Target, UPF0122 protein GX720_03685 from Eubacteriales (possibly one domain of it): MSKRSEHAPEPSHTDICLWLDYYGELLSERQRGVLSLYYNEDWSLSEIADETGLSRQGVHDQIRRGTARLSELEEALALSARDRQIEKLILRALDREEADDREALRLCLSELLASIRPGTEENEHKRMIHGLI

Starting nanobody (VHH): QVQLQESGGGLVQAGGSLRLSCAASGSTDGIDNMGWYRQAPGKEREFVATINPFGITNYADSVKGRFTISRDNAKNTVYLQMNSLKPEDTAVYYCAVAVETGRRTRNGFSYWGQGTQVTVSS

Modelled complex:
Amino acid sequence: MSKRSEHAPEPSHTDICLWLDYYGELLSERQRGVLSLYYNEDWSLSEIADETGLSRQGVHDQIRRGTARLSELEEALALSARDRQIEKLILRALDREEADDREALRLCLSELLASIRPGTEENEHKRMIHGLI
Amino acid sequence: QVQLQESGGGLVQAGGSLRLSCAASGSTDGIDNMGWYRQAPGKEREFVATINPFGITNYADSVKGRFTISRDNAKNTVYLQMNSLKPEDTAVYYCAVAVETGRRTRNGFSYWGQGTQVTVSS
Repeated sequence: MSKRSEHAPEPSHTDICLWLDYYGELLSERQRGVLSLYYNEDWSLSEIADETGLSRQGVHDQIRRGTARLSELEEALALSARDRQIEKLILRALDREEADDREALRLCLSELLASIRPGTEENEHKRMIHGLI
Repeated sequence: QVQLQESGGGLVQAGGSLRLSCAASGSTDGIDNMGWYRQAPGKEREFVATINPFGITNYADSVKGRFTISRDNAKNTVYLQMNSLKPEDTAVYYCAVAVETGRRTRNGFSYWGQGTQVTVSS
């Protein structure tokens, strides 16, 4: 439970489908299959139970655990969030190029480069490229 | 055999907030998605938000960031917190639940409430 009165937004259906793409191979084969049938294929719990041989409660438990696990993996690894930021910066750079704003384009590309580089070395390299030191 | 009881509607000024509730009773074992739709006079009923049993949500673009759907599975109750209300949000709001039928869809809701009026004055 959050210590604040407000909670973080619940993940969307789109988020779960994306996280299955990013992290599905980190789940057990059974769990990935159940999640895909439920979220990608919109199967009911009863249909999944019939197909998999699990009880309906067993399917429910697999979806609950798998949904939580996908959220934990994204919280730890942030692969979808990173790709969204990269896409945002690329789209911004394309917009700056179309507007013939070369200074803004260079800043977008430098920010993009910094976003894929780790740690302290990344920060120093970014400053050297930008001439900001 | 699911009965739905909405509450929480009313009159509110623009910028205000309301919280809708909908309790499901009866044969509730098969309830999957719960959601809210709305219908303004002279318009078709439109999707507002849904939430599945695992807390996964969907929102119409027109309400994202202003409305929050939540549910209490133990009480079979769904809520809609509506903030930053606009005159365009004026409508009858309907609670809906989907029961397992071999196919799950947001648009395949099996049971609907009677609706609760939300009126947002300027």

Residues are numbered sequentially along each chain, without an antibody numbering scheme. The site combines target loops at Glu10 to Ser12 and Asp42 to Ser44 with helical residues that include His13, Tyr38, Tyr39, Leu45, Ser46, Arg56, His60, Ile63 and Arg64. All structures and effects on binding described here are computed, and none is measured.

In the starting complex, Asp32 of the binder's CDR1 hydrogen-bonds to target Tyr38. In CDR2, Phe54 rests on the target surface around Tyr38 and Ile63, while Ile56 and Thr57 lie along target Glu10 to His13. In CDR3, Glu100 and Arg104 form salt bridges with target Arg56 and Asp42, respectively. Each candidate swaps binder residues in the current lead, initially this starting design, and is compared with it.

With Asn58Lys, in CDR2, predicted affinity decreases. The asparagine only grazes target His13, whereas the longer lysine packs against it. The added contact does not explain the loss, although a positive charge with no acidic partner may be costly here. The starting design is retained.

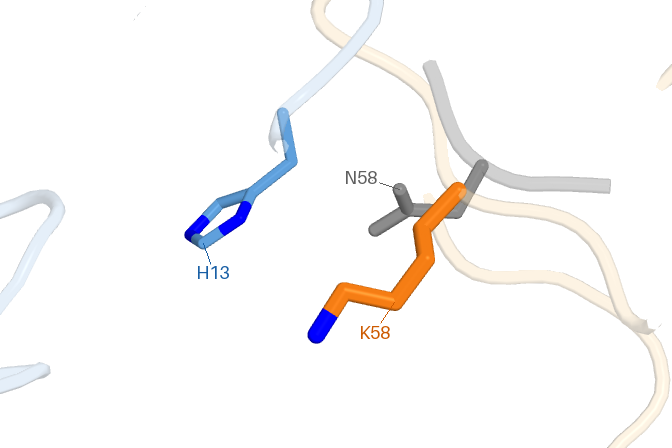
Asn58Lys beside target His13, with the old side chain in gray, the new one in orange and target residues in blue. Dashes in these pictures mark polar contacts in a single prediction; some don't hold up in repeat predictions, and the text doesn't count them.

Glu100Asp, in CDR3, is expected to enhance affinity. Like the glutamate, the aspartate forms a salt bridge with target Arg56 and hydrogen-bonds to the side chain and backbone of Ser46. It gives up packing on Leu45 but adds a hydrogen bond to Ser44, and binder Arg104 now lies against target Trp43. The shorter side chain probably fits its carboxylate more neatly among these polar groups. This candidate becomes the current lead.

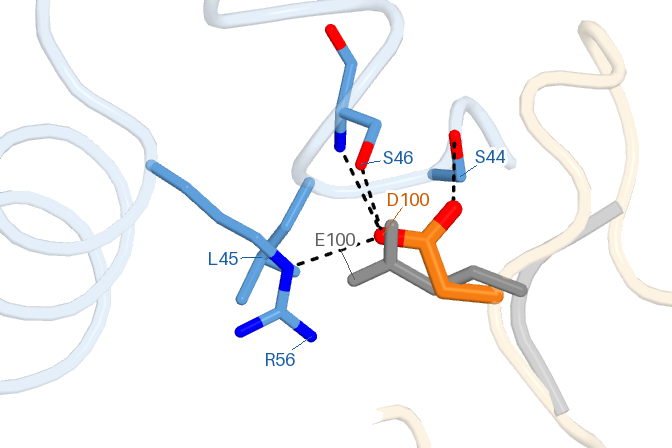
Glu100Asp with target Ser44, Leu45, Ser46 and Arg56.

Asn58Lys, now on the Asp100 background, is strongly disfavored by the calculation. The asparagine sits at the fringe of target Ser12, His13 and Thr14, and the lysine variant has no reliable docked structure. Such light contacts do not account for so large an effect, but its direction agrees with the earlier result, and Asn58 stays.

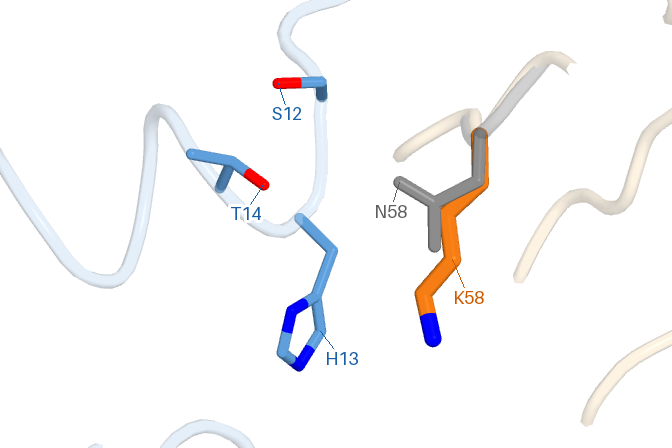
Asn58Lys superimposed on the earlier design's pose, near target Ser12, His13 and Thr14.

Phe54Tyr/Gly102Arg/Arg103Gln leaves predicted affinity essentially unchanged. Tyr54 preserves the phenylalanine's packing on target Tyr38, His60, Ile63 and Arg64, extends it to Thr67 and hydrogen-bonds to His60. In CDR3, Arg102 packs on target Ser46 and pairs with Asp50, which the glycine could not do, while position 103 remains peripheral. Binder Asn52 also gains a hydrogen bond to target Tyr39. The new polar contacts may only repay the cost of displacing water, or the swaps may offset one another. None is carried forward.

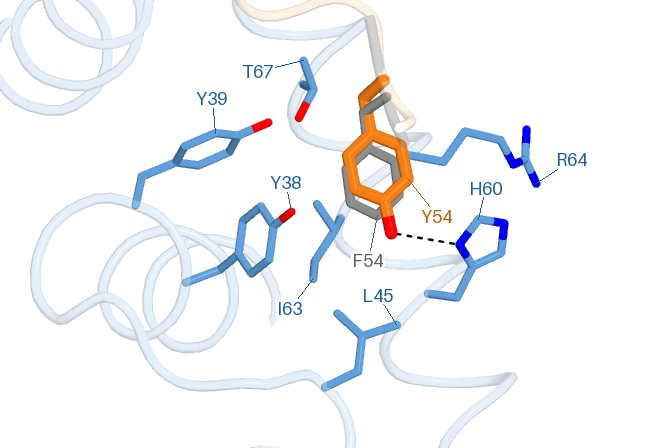
Phe54Tyr among target Tyr38, His60, Ile63, Arg64 and Thr67.

Phe54Val is predicted to destabilize the complex substantially. Valine still touches target His60, Ile63 and Arg64 but loses the contact with Tyr38. Hydrophobicity alone therefore seems insufficient, and the patch probably needs the reach and flat face of an aromatic ring. The current lead keeps Phe54.

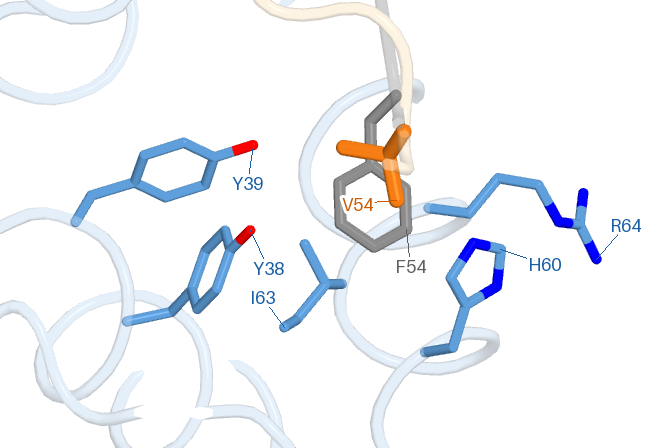
Phe54Val with target Tyr38, His60, Ile63 and Arg64.

Predicted affinity increases with Thr57Trp, in CDR2. In the current lead, the threonine engages the target through main-chain hydrogen bonds with Pro11 and His13. Tryptophan keeps these, packs along Glu10, Pro11 and Ser12, and hydrogen-bonds to the Glu10 backbone. The broad indole plausibly helps by covering a loop that is already aligned by backbone pairing. Trp57 joins Asp100 in the current lead.

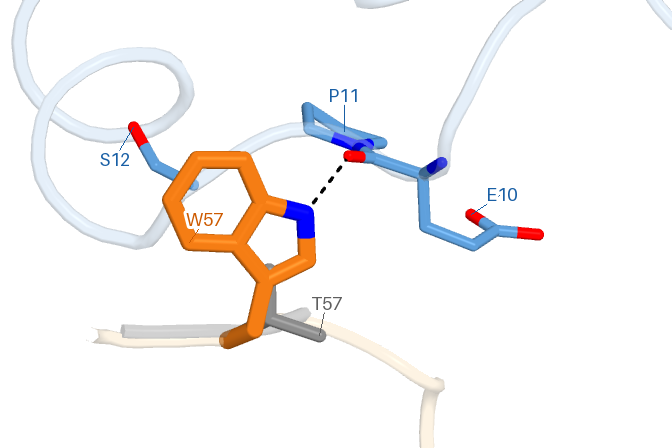
Thr57Trp alongside target Glu10, Pro11 and Ser12.

The calculation heavily disfavors Gly55Arg/Ile56Tyr/Asp100Asn. Before the swaps, Gly55 lies at the edge of target Glu10 and Pro11, Ile56 nestles among residues including His13, Ile16 and Tyr39, and Asp100 pairs with Arg56. The variant cannot be placed on the target with confidence. Crowding in CDR2 and loss of the charge at position 100 are both plausible causes, and they cannot be separated. All three swaps are discarded.

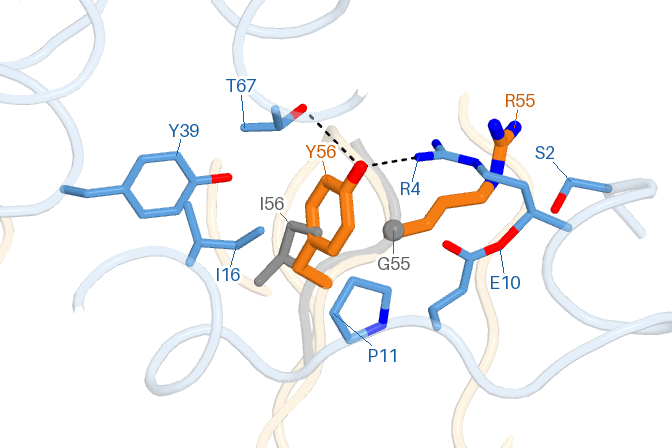
Ile56Tyr and Gly55Arg near target Glu10, Pro11, Ile16, Tyr39 and Thr67.

Pro53Met, in CDR2, is about neutral for predicted affinity. Proline merely brushes target Tyr38, whereas methionine reaches Leu45. Binder Asn52 gains a hydrogen bond to target Tyr38 and the backbone of binder Arg104 gains one to Glu47, but Trp57 no longer packs on Glu10. The extra contacts may be balanced by this loss or by giving up proline's rigidity. The current lead is unchanged.

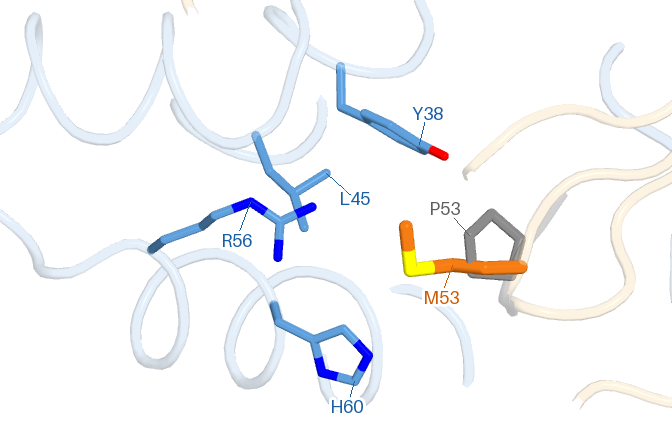
Pro53Met with target Tyr38, Leu45, Arg56 and His60.

Pro53Met/Ile56Asn/Asn58Ser is predicted to stabilize the complex. Met53 again reaches target Leu45, with Asn52 bonding to Tyr38 and Trp57 easing off Glu10, and binder Arg104 packs on target Glu47. Asn56 trades the isoleucine's broad packing for hydrogen bonds to target Tyr39 and the Pro11 backbone, while still resting on Tyr39. Ser58, like the asparagine, hardly meets His13. Since Met53 alone is neutral, the gain probably involves the other swaps. An amide suits the polar groups around position 56, but its effect is not isolated from that of Ser58. All three swaps enter the current lead.

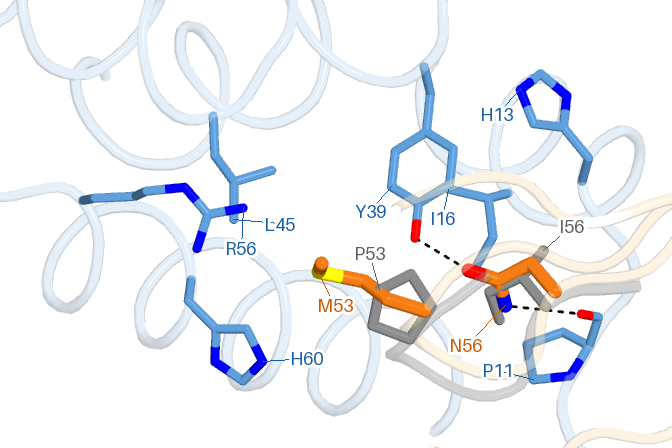
Ile56Asn and Pro53Met with target Pro11, His13, Ile16, Tyr39 and Leu45.

Asp100Phe is expected to reduce affinity. The ring packs on target Leu45 and Arg56, and a backbone hydrogen bond to Ser46 is present, but the salt bridge and the carboxylate's hydrogen bonds are gone. Binder Arg104 also loses its packing on target Trp43 and Glu47. Nonpolar contact appears to be a poor substitute for this polar network, so Asp100 is kept.

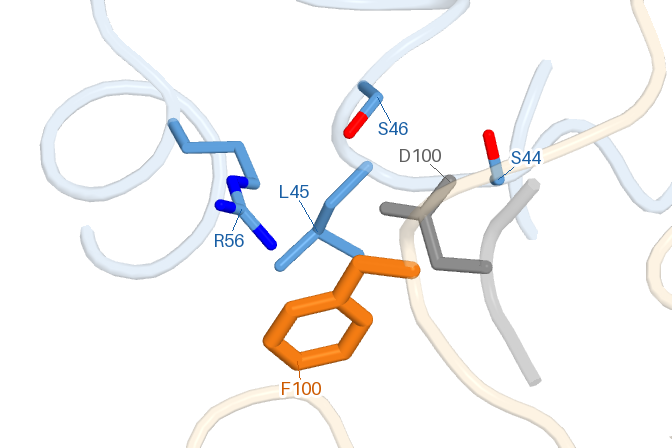
Asp100Phe with target Ser44, Leu45, Ser46 and Arg56.

The reversion Met53Pro makes no appreciable difference to predicted affinity. Proline gives up the contact with target Leu45 and only skims Tyr38 and Arg64. Binder Phe54 takes over the Leu45 packing, and Asn52 loses its hydrogen bond to Tyr38. Methionine thus seems dispensable, which points again to positions 56 and 58 for the earlier gain. Met53 remains in the current lead.

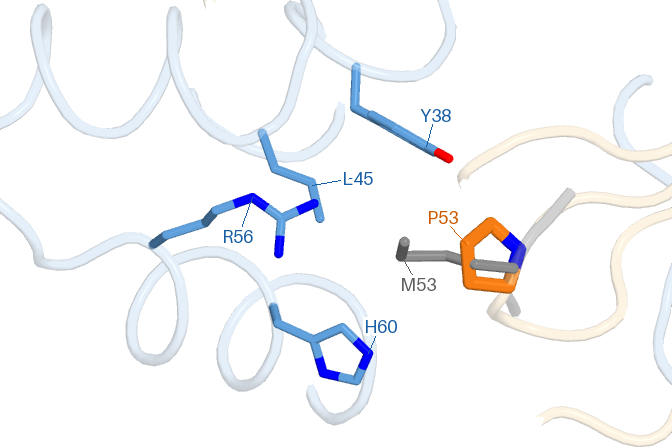
Met53Pro with target Tyr38, Leu45, Arg56 and His60.

For Asp32Glu/Phe54His/Arg106Leu, predicted affinity decreases sharply. In the current lead, Asp32 hydrogen-bonds to target Tyr38, Phe54 packs on Tyr38, His60 and Ile63, and Arg106 in CDR3 rests on Asp42. No dependable binding geometry emerges for the variant. A smaller, more polar ring at position 54 is a reasonable suspect, but lengthening residue 32 or removing the positive charge beside Asp42 could matter as much. The candidate is dropped.

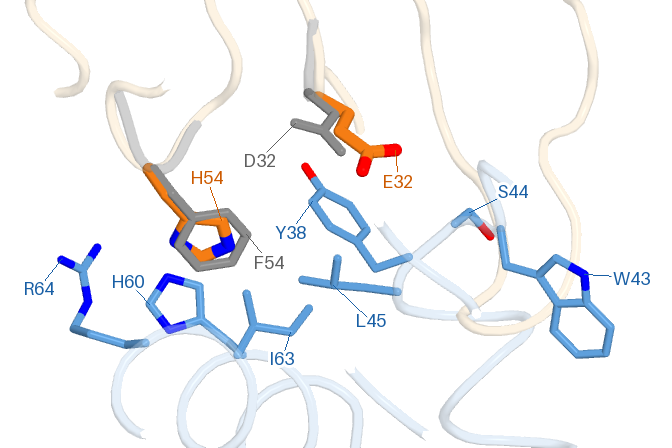
Phe54His and Asp32Glu superimposed on the earlier design's pose, with target Tyr38, Leu45, His60, Ile63 and Arg64.

Asn52Asp, in CDR2, is disfavored by the calculation. The asparagine hydrogen-bonds to target Tyr38, while the aspartate makes only glancing contact with Tyr38 and Tyr39. That bond also disappears with Met53Pro at no evident cost, so the penalty more likely comes from placing an unpaired negative charge at the interface. Asn52 is retained.

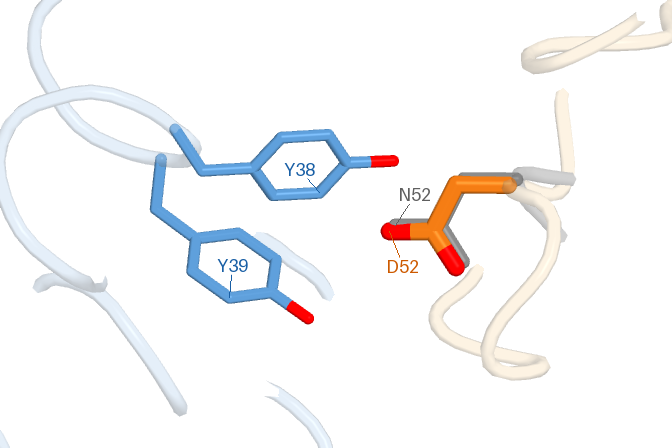
Asn52Asp beside target Tyr38 and Tyr39.

Asp100Trp is expected to reduce affinity greatly. The indole lies against target Asp42 and Ser44, and the aspartate's hydrogen bonds and salt bridge to Arg56 are all lost. Binder Arg104 and Arg106 also stop packing on target Glu47 and Asp42, respectively. The bulky ring seems both to remove the polar anchor and to disturb the rest of CDR3. The current lead stands.

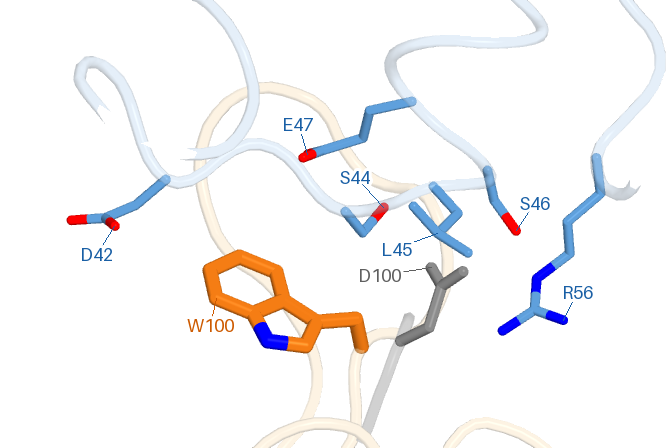
Asp100Trp with target Asp42, Ser44, Leu45, Ser46, Glu47 and Arg56.

Asn52Ile/Phe54Glu/Arg106Lys is predicted to destabilize the complex severely. It replaces the amide bonded to target Tyr38, the ring covering Tyr38, His60 and Ile63, and the arginine on Asp42. The resulting placement is too uncertain for new contacts to be assigned. A carboxylate would be an unlikely match for the aromatic and aliphatic surface under position 54, though no single swap can be blamed. None is adopted.

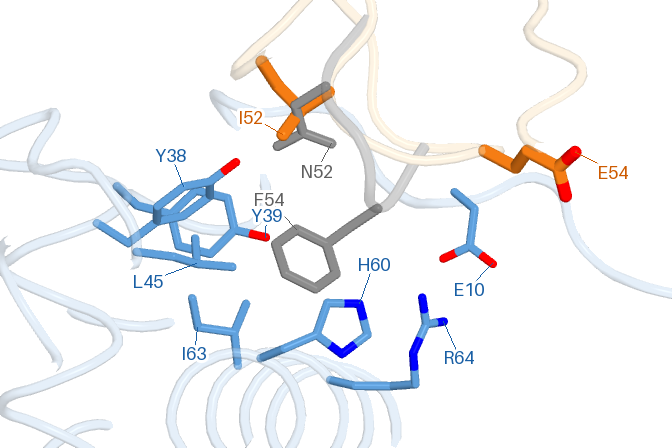
Phe54Glu and Asn52Ile superimposed on the earlier design's pose, with target Tyr38, Tyr39, His60, Ile63 and Arg64.

The best design overall carries Pro53Met/Ile56Asn/Thr57Trp/Asn58Ser/Glu100Asp. Its predicted affinity is far higher than that of the starting nanobody, and its interface is modelled with confidence.

Final nanobody: QVQLQESGGGLVQAGGSLRLSCAASGSTDGIDNMGWYRQAPGKEREFVATINMFGNWSYADSVKGRFTISRDNAKNTVYLQMNSLKPEDTAVYYCAVAVDTGRRTRNGFSYWGQGTQVTVSS

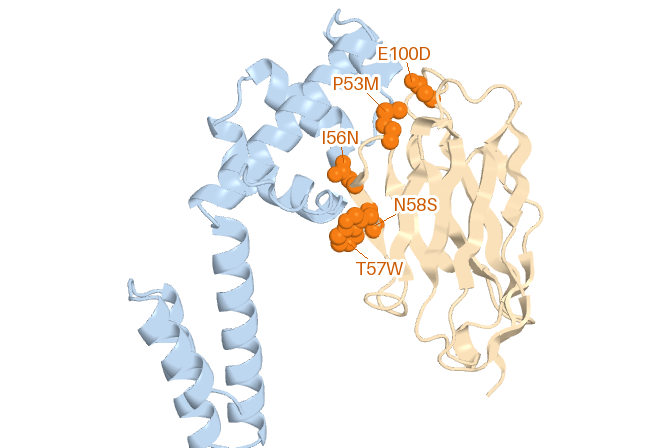
The whole final complex, with the target in pale blue, the binder in pale orange and side chains that differ from the start as orange spheres.

Against this target, the predictions favor a short acidic side chain at binder position 100, where it meets target Ser44, Ser46 and Arg56, and an aromatic ring at position 54, over target Tyr38, His60 and Ile63. Phenylalanine serves at 54, and tyrosine appears tolerated, although it is tested only with other swaps. Along target Glu10 to His13, the calculation favors tryptophan at 57 with its backbone pairing intact. It also favors asparagine at 56, bridging target Pro11 and Tyr39, in combination with serine at 58. Neutral asparagine is preferred at 52, and position 53 accepts either proline or methionine. Binder Asp32 contacts target Tyr38, and the CDR3 arginines line target Asp42, Trp43 and Glu47, but their individual contributions are untested.

The predictions argue against large aromatics at 100, valine at 54, aspartate at 52 and lysine at 58. Combinations that put histidine or glutamate at 54, or that enlarge 55 and 56 while neutralizing 100, also fare poorly. Added contacts do not by themselves raise predicted affinity, and the favored swaps appear to match the size and polarity of a side chain to the target groups it faces.